The target is a DUF5615 domain-containing protein from Actinomycetota, and the sequence used here may cover just one domain of it. Its binding site is mostly loops, with part of a helix and a strand, and mixes charged residues with aliphatic and aromatic ones.

Target sequence: MRFLIDEMFPPVACVRLGELGHDAVHVRDRGVEACPDQDVAAVAAREGRVLVTENVKDFAAERDLVVVCVLKSRLPAQGMGPHLADLLDGWASANSQPYVGLHWPKTSG

The binder was a nanobody, numbered here sequentially along the chain rather than by an antibody scheme.

Starting sequence: QLQLVESGGGLVQAGGSMRLSCAASRNISDMHIGWHRQAPGKQRELVAKIRKTSINYADSVKGRFTISRDNTKNTVYLQMNSLKVEDTAVYYCAADDFDAFEAYWGQGTQVTVSS

Co-folded model of the target and the binder:
């Protein structure tokens, strides 16, 4: 699956997602780190990427965007990037054609 | 914690109309509420979403379906007009709770459109 990882998550999540067979980029790698939410949403839409963010209210109005909502505080602090990648891989396996809108994956069930 | 119960589904002929209801067990005025549907062998898709001041529709239902909310009854509605066979699906109500950082789902109601 194709992902865009928002700035609050570590870029190393993209490395682990790549090892799991996904195409993941960080907002840093698209020059939209610390940019308005419209710019981040435009990259996700243009590149056909699932946006992964904690900042969900700002993206809830997007009509053509798949957003995976993850709270940083609900991930293990140690190894956050790999844990996020494993969560997203599990979610992607259950949602191969995700509906447009917000998704709220659970970390433990 | 939050229960959502869909009702109003059933069998209808193509070209007909149907109104779905989603009754919530408590106040939902600060949540984003949506209708989703899943046809046999297909993925679940967003049909309509209502927020405080904005409403989104899937392109396939624009001009035919109308979502509305009655916060005094904790209820969200989906008015479906000009129904087509391809609208046949289980319709689910969902509520996004930004404070709890999760979604609540109803168990679904079947809509069957016959030609």
């Amino acid at each position: 699956m194709r992902f865009l990882i928002d700035e609050m998550f570590p870029p190393v999540a993209c490395v682990r997602l790549g090892e799991l067979g996904h195409d993941a980029v960080h907002v840093r790698d698209r020059g939209v780190e610390a940019c308005p939410d419209q710019d981040v949403a435009a990259v996700a839409a243009r590149e056909g990427r699932v946006l992964v963010t904690e900042n969900v209210k700002d993206f809830a109005a997007e009509r053509d965007l798949v957003v995976v909502c993850v709270l940083k505080s609900r991930l293990p602090a140690q190894g956050m990037g790999p844990h996020l990648a494993d969560l997203l891989d599990g979610w992607a396996s259950a949602n191969s054609q995700p509906y447009v809108g917000l998704h709220w994956p659970k970390t433990s069930g | 914690q939050l229960q959502l119960v869909e009702s109003g589904g059933g069998l209808v002929q193509a070209g007909g109309s149907m109104r779905l209801s989603c009754a919530a067990s408590r106040n939902i005025s600060d949540m984003h509420i949506g209708w989703h549907r899943q046809a046999p062998g297909k993925q679940r898709e967003l049909v309509a979403k209502i927020r405080k001041t904005s409403i989104n529709y899937a392109d396939s239902v624009k001009g035919r379906f109308t979502i509305s909310r009655d916060n005094t009854k904790n209820t969200v509605y989906l008015q479906m007009n000009s129904l087509k066979v391809e609208d046949t699906a289980v319709y689910y109500c969902a509520a996004d709770d930004f404070d709890a950082f999760e979604a609540y789902w109803g168990q679904g109601t079947q809509v069957t459109v016959s030609s």

Each mutant was made from the best design so far. All structures and binding outcomes were computed, and none was measured.

## Mutant 1: F98V

Versus the starting design, F98V was predicted to bind about equally well. In CDR3, the phenylalanine had rested against target V56, K57, A60, L102 and W104. The smaller valine reached only V56 and K57, but binder D99 gained a salt bridge to target K57, which may have offset the lost packing. The phenylalanine stayed.

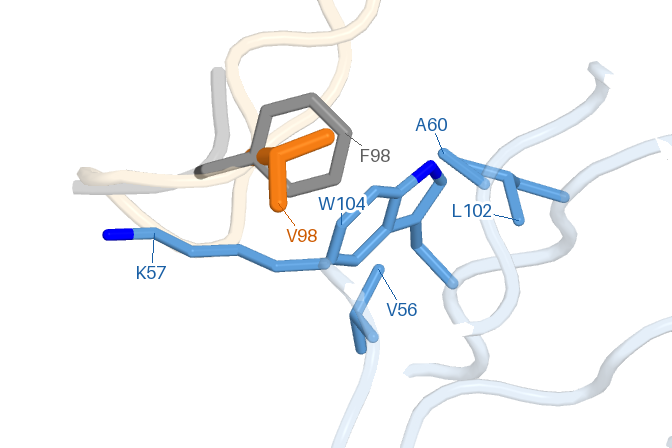
F98V beside target V56, K57, A60, L102 and W104, with the old side chain gray, the new one orange and target residues blue. Each close-up shows one of several predicted models, with close polar atoms joined by dashes; the discussion ignores those that don't recur across predictions.

## Mutant 2: A103F

A103F seemed to diminish predicted affinity sharply and was dropped. The CDR3 alanine had sat against target W104, where a phenyl ring may have been too bulky. The mutant could not be placed reliably on the target, so crowding remained an inference.

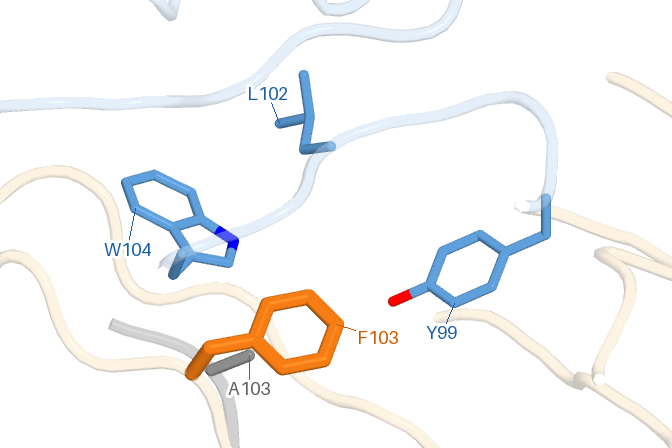
A103F laid onto the earlier design's pose, near target Y99, L102 and W104.

## Mutant 3: I55L/D96T

I55L/D96T was computed to be strongly unfavorable and was set aside. Binder I55 in CDR2 had made no consistent contact, while D96 in CDR3 had touched target L102 and hydrogen-bonded to target W104. Uncharged threonine might not preserve that bond, but no dependable pose emerged, and the two replacements could not be judged separately.

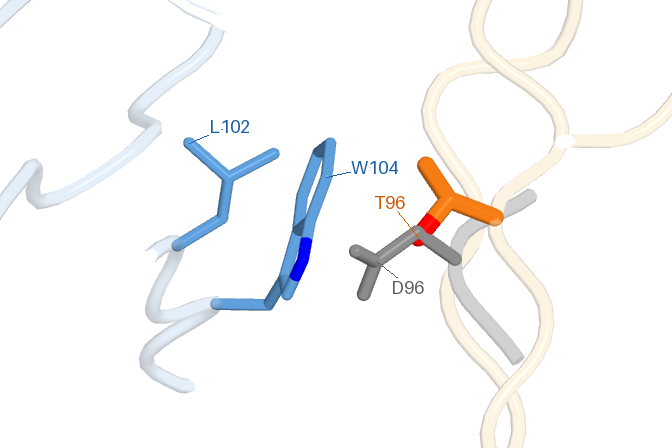
D96T with target L102 and W104.

## Mutant 4: R51V/E102W

R51V/E102W brought a large predicted affinity loss, leaving the starting design in place. Binder R51 in CDR2 had hydrogen-bonded to the backbone of target A60, which a valine side chain cannot do. Binder E102 in CDR3 had only grazed target W104. The new arrangement was uncertain, and either the missing donor or the tryptophan's bulk could have been responsible.

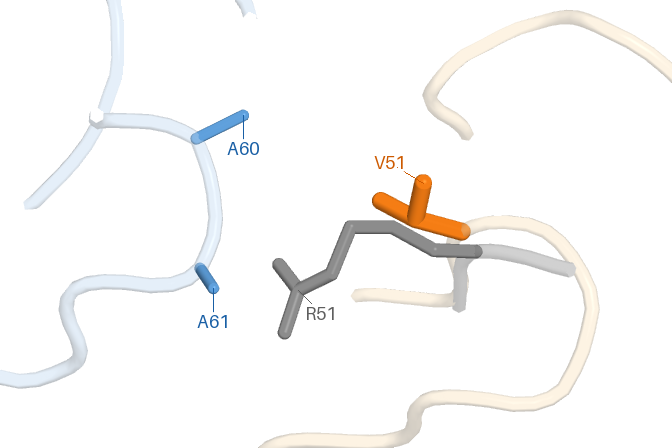
R51V superimposed on the earlier design's pose, beside target A60 and A61.

## Mutant 5: K52G/E102R

For K52G/E102R, predicted binding improved greatly, and this became the best design so far. The contacts did not explain why. CDR2 position 52 had no lasting target contact before or after, and binder R102 brushed target W104 as lightly as the glutamate had. Glycine's backbone freedom or the charge reversal may have helped, and both replacements were carried forward.

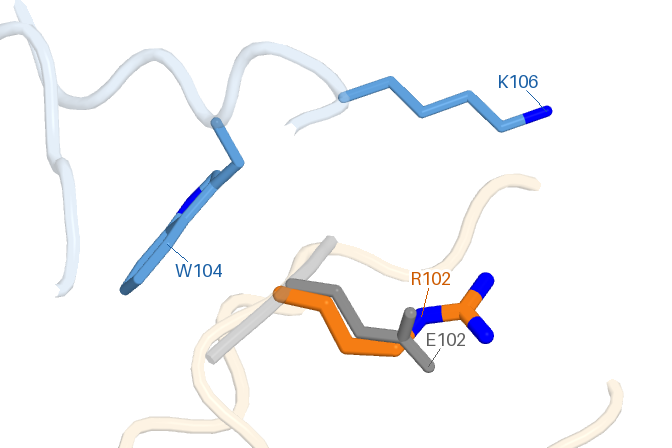
E102R near target W104 and K106.

## Mutant 6: R51M/R102W

Versus the best design so far, R51M/R102W was predicted to be a far weaker binder and was discarded. Binder R51 had by now been hydrogen-bonding to the backbone of target E62, while R102 skimmed target W104. The pair removed that donor and two positive charges, and gave no trustworthy pose. It shared a tryptophan at binder position 102 with mutant 4, making that residue a suspect, though an unproven one.

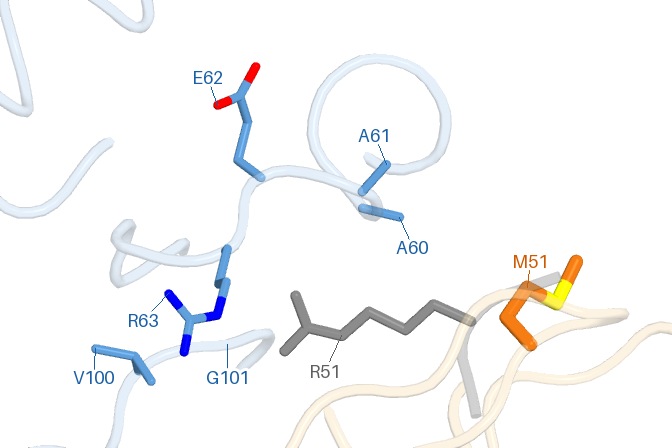
R51M laid onto the earlier design's pose, among target A60, A61, E62, R63, V100 and G101.

## Mutant 7: R102E/A103P

R102E/A103P appeared to cut modelled affinity severely and was not kept. Both CDR3 residues had lain by target W104, the alanine more snugly. Restoring the negative charge may have hurt, or proline may have bent the loop unfavorably. Without a reliable structure, the cause stayed open.

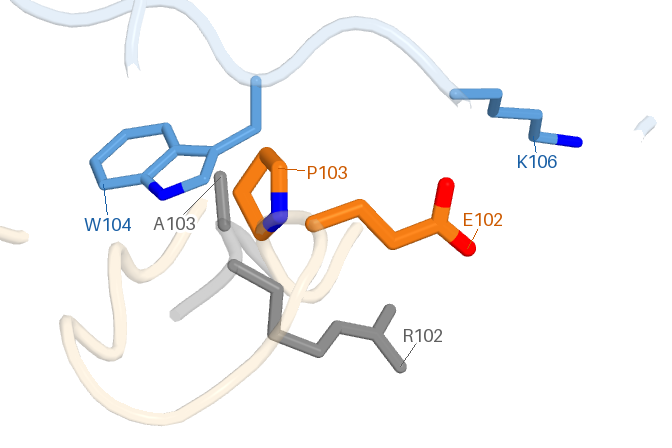
R102E/A103P with target W104 and K106.

## Mutant 8: H32L

H32L was computed to be favorable and was carried forward. In CDR1, histidine had touched target A60, and leucine kept that contact while also reaching target L102. Elsewhere, binder K49 gained hydrogen bonds to the backbone of target A60 and E62, binder R44 met target Y99, and binder Q43 lost its hydrogen bonds to target S96 and Q97. Removing the rigid ring may have let the interface settle differently, so the gain need not have come from leucine's extra contact.

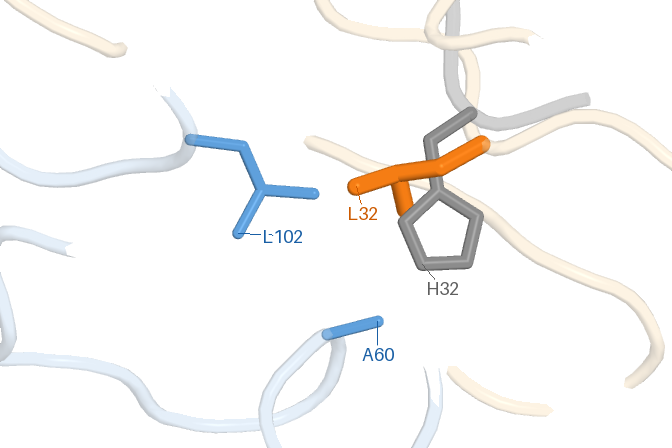
H32L beside target A60 and L102.

## Mutant 9: Y57D/R102F

Y57D/R102F led to a steep loss of predicted affinity and was dropped. Both original residues had been peripheral, with Y57 in CDR2 just reaching target R63 and binder R102 just reaching target W104. Aspartate near an arginine might look attractive, but no convincing pose formed. An aromatic at binder position 102 had again accompanied a loss, again alongside another replacement.

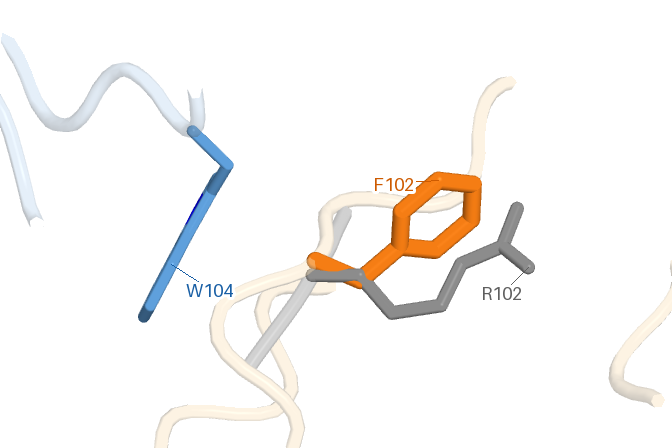
R102F placed on the earlier design's pose, next to target W104.

## Mutant 10: K49V/D97Y

For K49V/D97Y, modelled binding deteriorated greatly, and neither replacement was retained. Binder K49 in CDR2 had donated hydrogen bonds to the backbone of target A60 and E62, whereas D97 in CDR3 had hardly met target W104. Losing the lysine's amino group was a plausible cause, although the pose was unresolved and the added tyrosine could also have contributed.

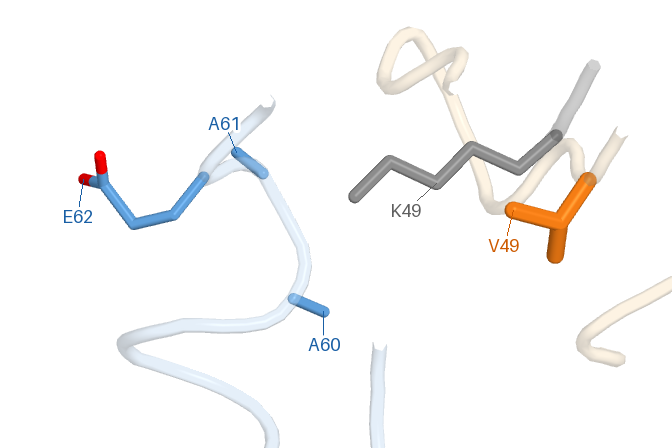
K49V with target A60, A61 and E62.

## Mutant 11: R51F

Versus the best design so far, R51F was predicted to be the stronger binder, and it took over. In the H32L design, binder R51 had lain against target K57, bringing two positive charges together. Phenylalanine packed against target K57 and A60, probably easing the repulsion while covering the lysine's hydrocarbon stem and the alanine's methyl group. The gain came even though binder R44 lost contact with target Y99, and binder F101 with target C69 and V70.

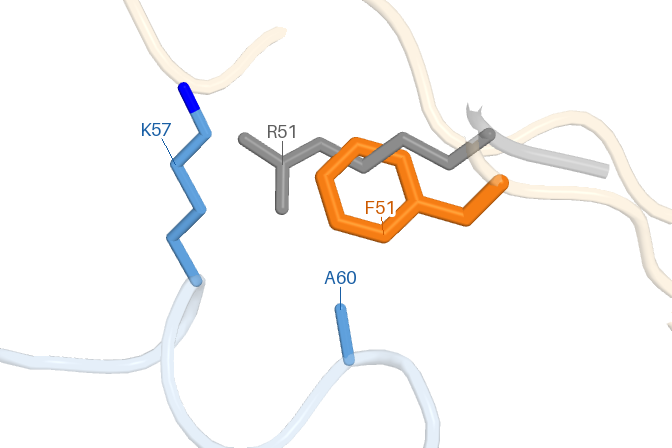
R51F beside target K57 and A60.

## Mutant 12: F101I

F101I seemed to leave predicted affinity intact. The CDR3 phenylalanine had leaned on target L71 and W104, and isoleucine held both contacts while adding target R74. This patch apparently accepted a branched hydrophobic side chain as readily as a ring. With no clear gain, the phenylalanine remained.

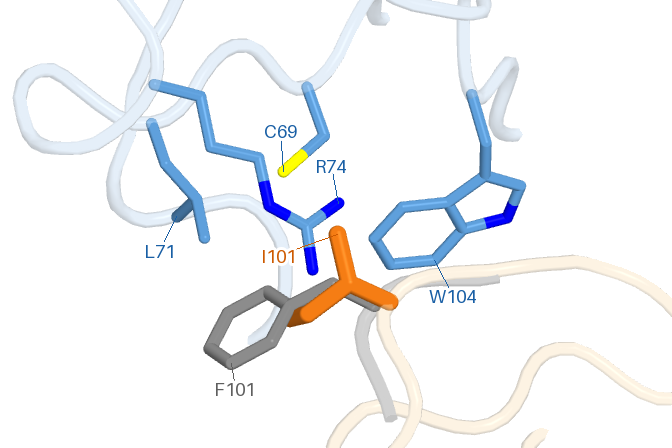
F101I among target C69, L71, R74 and W104.

## Mutant 13: D96I

D96I was computed to be highly unfavorable and was rejected. Isoleucine still packed against target L102 and W104, but the aspartate's hydrogen bond to W104 was gone. Binder F98 also lost touch with target W104, and binder L46 with target V100. New contacts from binder R44, A100 and F101 to target Y99, R74 and V56, respectively, did not compensate. Consistent with mutant 3, this suggested that the target tryptophan needed a well-placed hydrogen-bond partner as well as packing.

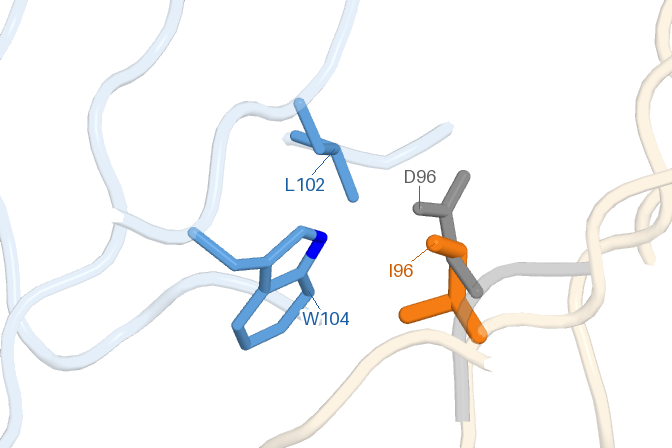
D96I with target L102 and W104.

## Mutant 14: K49L

K49L produced a predicted affinity loss, so the lysine stayed. Leucine traded the hydrogen bonds to the backbone of target A60 and E62 for packing against target A61. Binder Q43 and N56 gained hydrogen bonds to target Q97 and A61, respectively, and binder L46 met target R63. Even so, this stretch of target backbone appeared better served by lysine's long reach and charged tip.

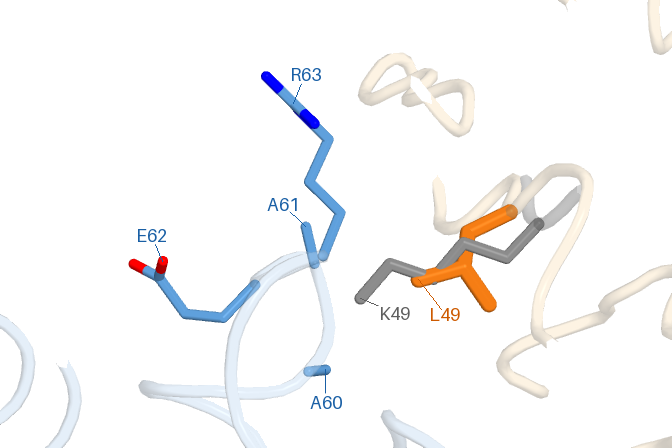
K49L near target A60, A61, E62 and R63.

## Mutant 15: K49F/A103Y

For K49F/A103Y, predicted binding deteriorated sharply, and the pair was left behind. Phenylalanine removed the donor to the backbone of target A60 and E62, while tyrosine put a large ring where binder A103 had only lightly touched target W104. No reliable pose was found. The results for K49L and A103F suggested that either replacement could have hurt.

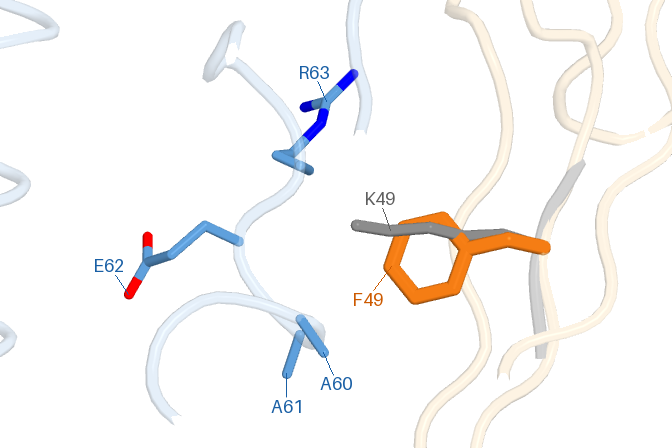
K49F overlaid on the earlier design's pose, with target A60, A61, E62 and R63.

## Mutant 16: L32N

Versus the best design so far, L32N was expected to be about as good a binder, and leucine was retained. Asparagine kept the contact with target A60 but lost target L102. Meanwhile, binder R44 and F101 picked up target Y99 and V56, respectively, and binder N56 hydrogen-bonded to the backbone of target A61. Leucine and asparagine branch similarly, so shape may have mattered more here than hydrophobicity.

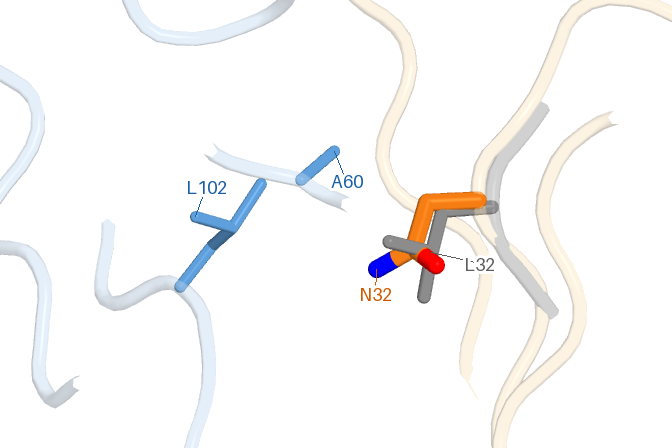
L32N beside target A60 and L102.

## The final design and what the predictions favor

The best design overall was mutant 11, carrying H32L/R51F/K52G/E102R. It was predicted to bind far better than the start, and its interface was modelled with confidence.

Final sequence: QLQLVESGGGLVQAGGSMRLSCAASRNISDMLIGWHRQAPGKQRELVAKIFGTSINYADSVKGRFTISRDNTKNTVYLQMNSLKVEDTAVYYCAADDFDAFRAYWGQGTQVTVSS

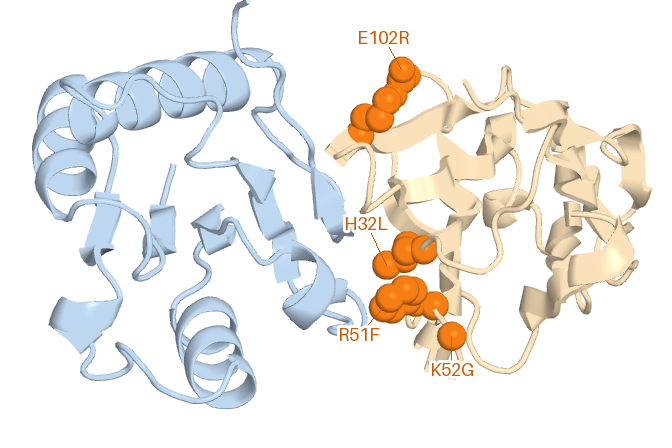
The whole final complex, with the target pale blue, the binder pale orange and the side chains that differ from the start shown as orange spheres.

Against this target, the predictions favor two polar anchors surrounded by packing. One is an aspartate at binder position 96, hydrogen-bonded to target W104. The other is a lysine at binder position 49, reaching the backbone of target A60 and E62.

Around those anchors, they favor phenylalanine over arginine at binder position 51, next to target K57, and leucine or asparagine at position 32, next to target A60. Binder positions 98 and 101 supply hydrophobic packing, with valine and isoleucine, respectively, each able to stand in for phenylalanine. Binder G52 and R102 are best kept together, since their effects were never separated. The framework also contributes untested contacts, including binder H36 and W105 against target Y99 and a salt bridge from binder D59 to target R63.

The predictions argue against making either anchor hydrophobic or putting a large ring at binder position 103. Aromatics at binder position 102 also look risky, though they were only tried alongside other replacements.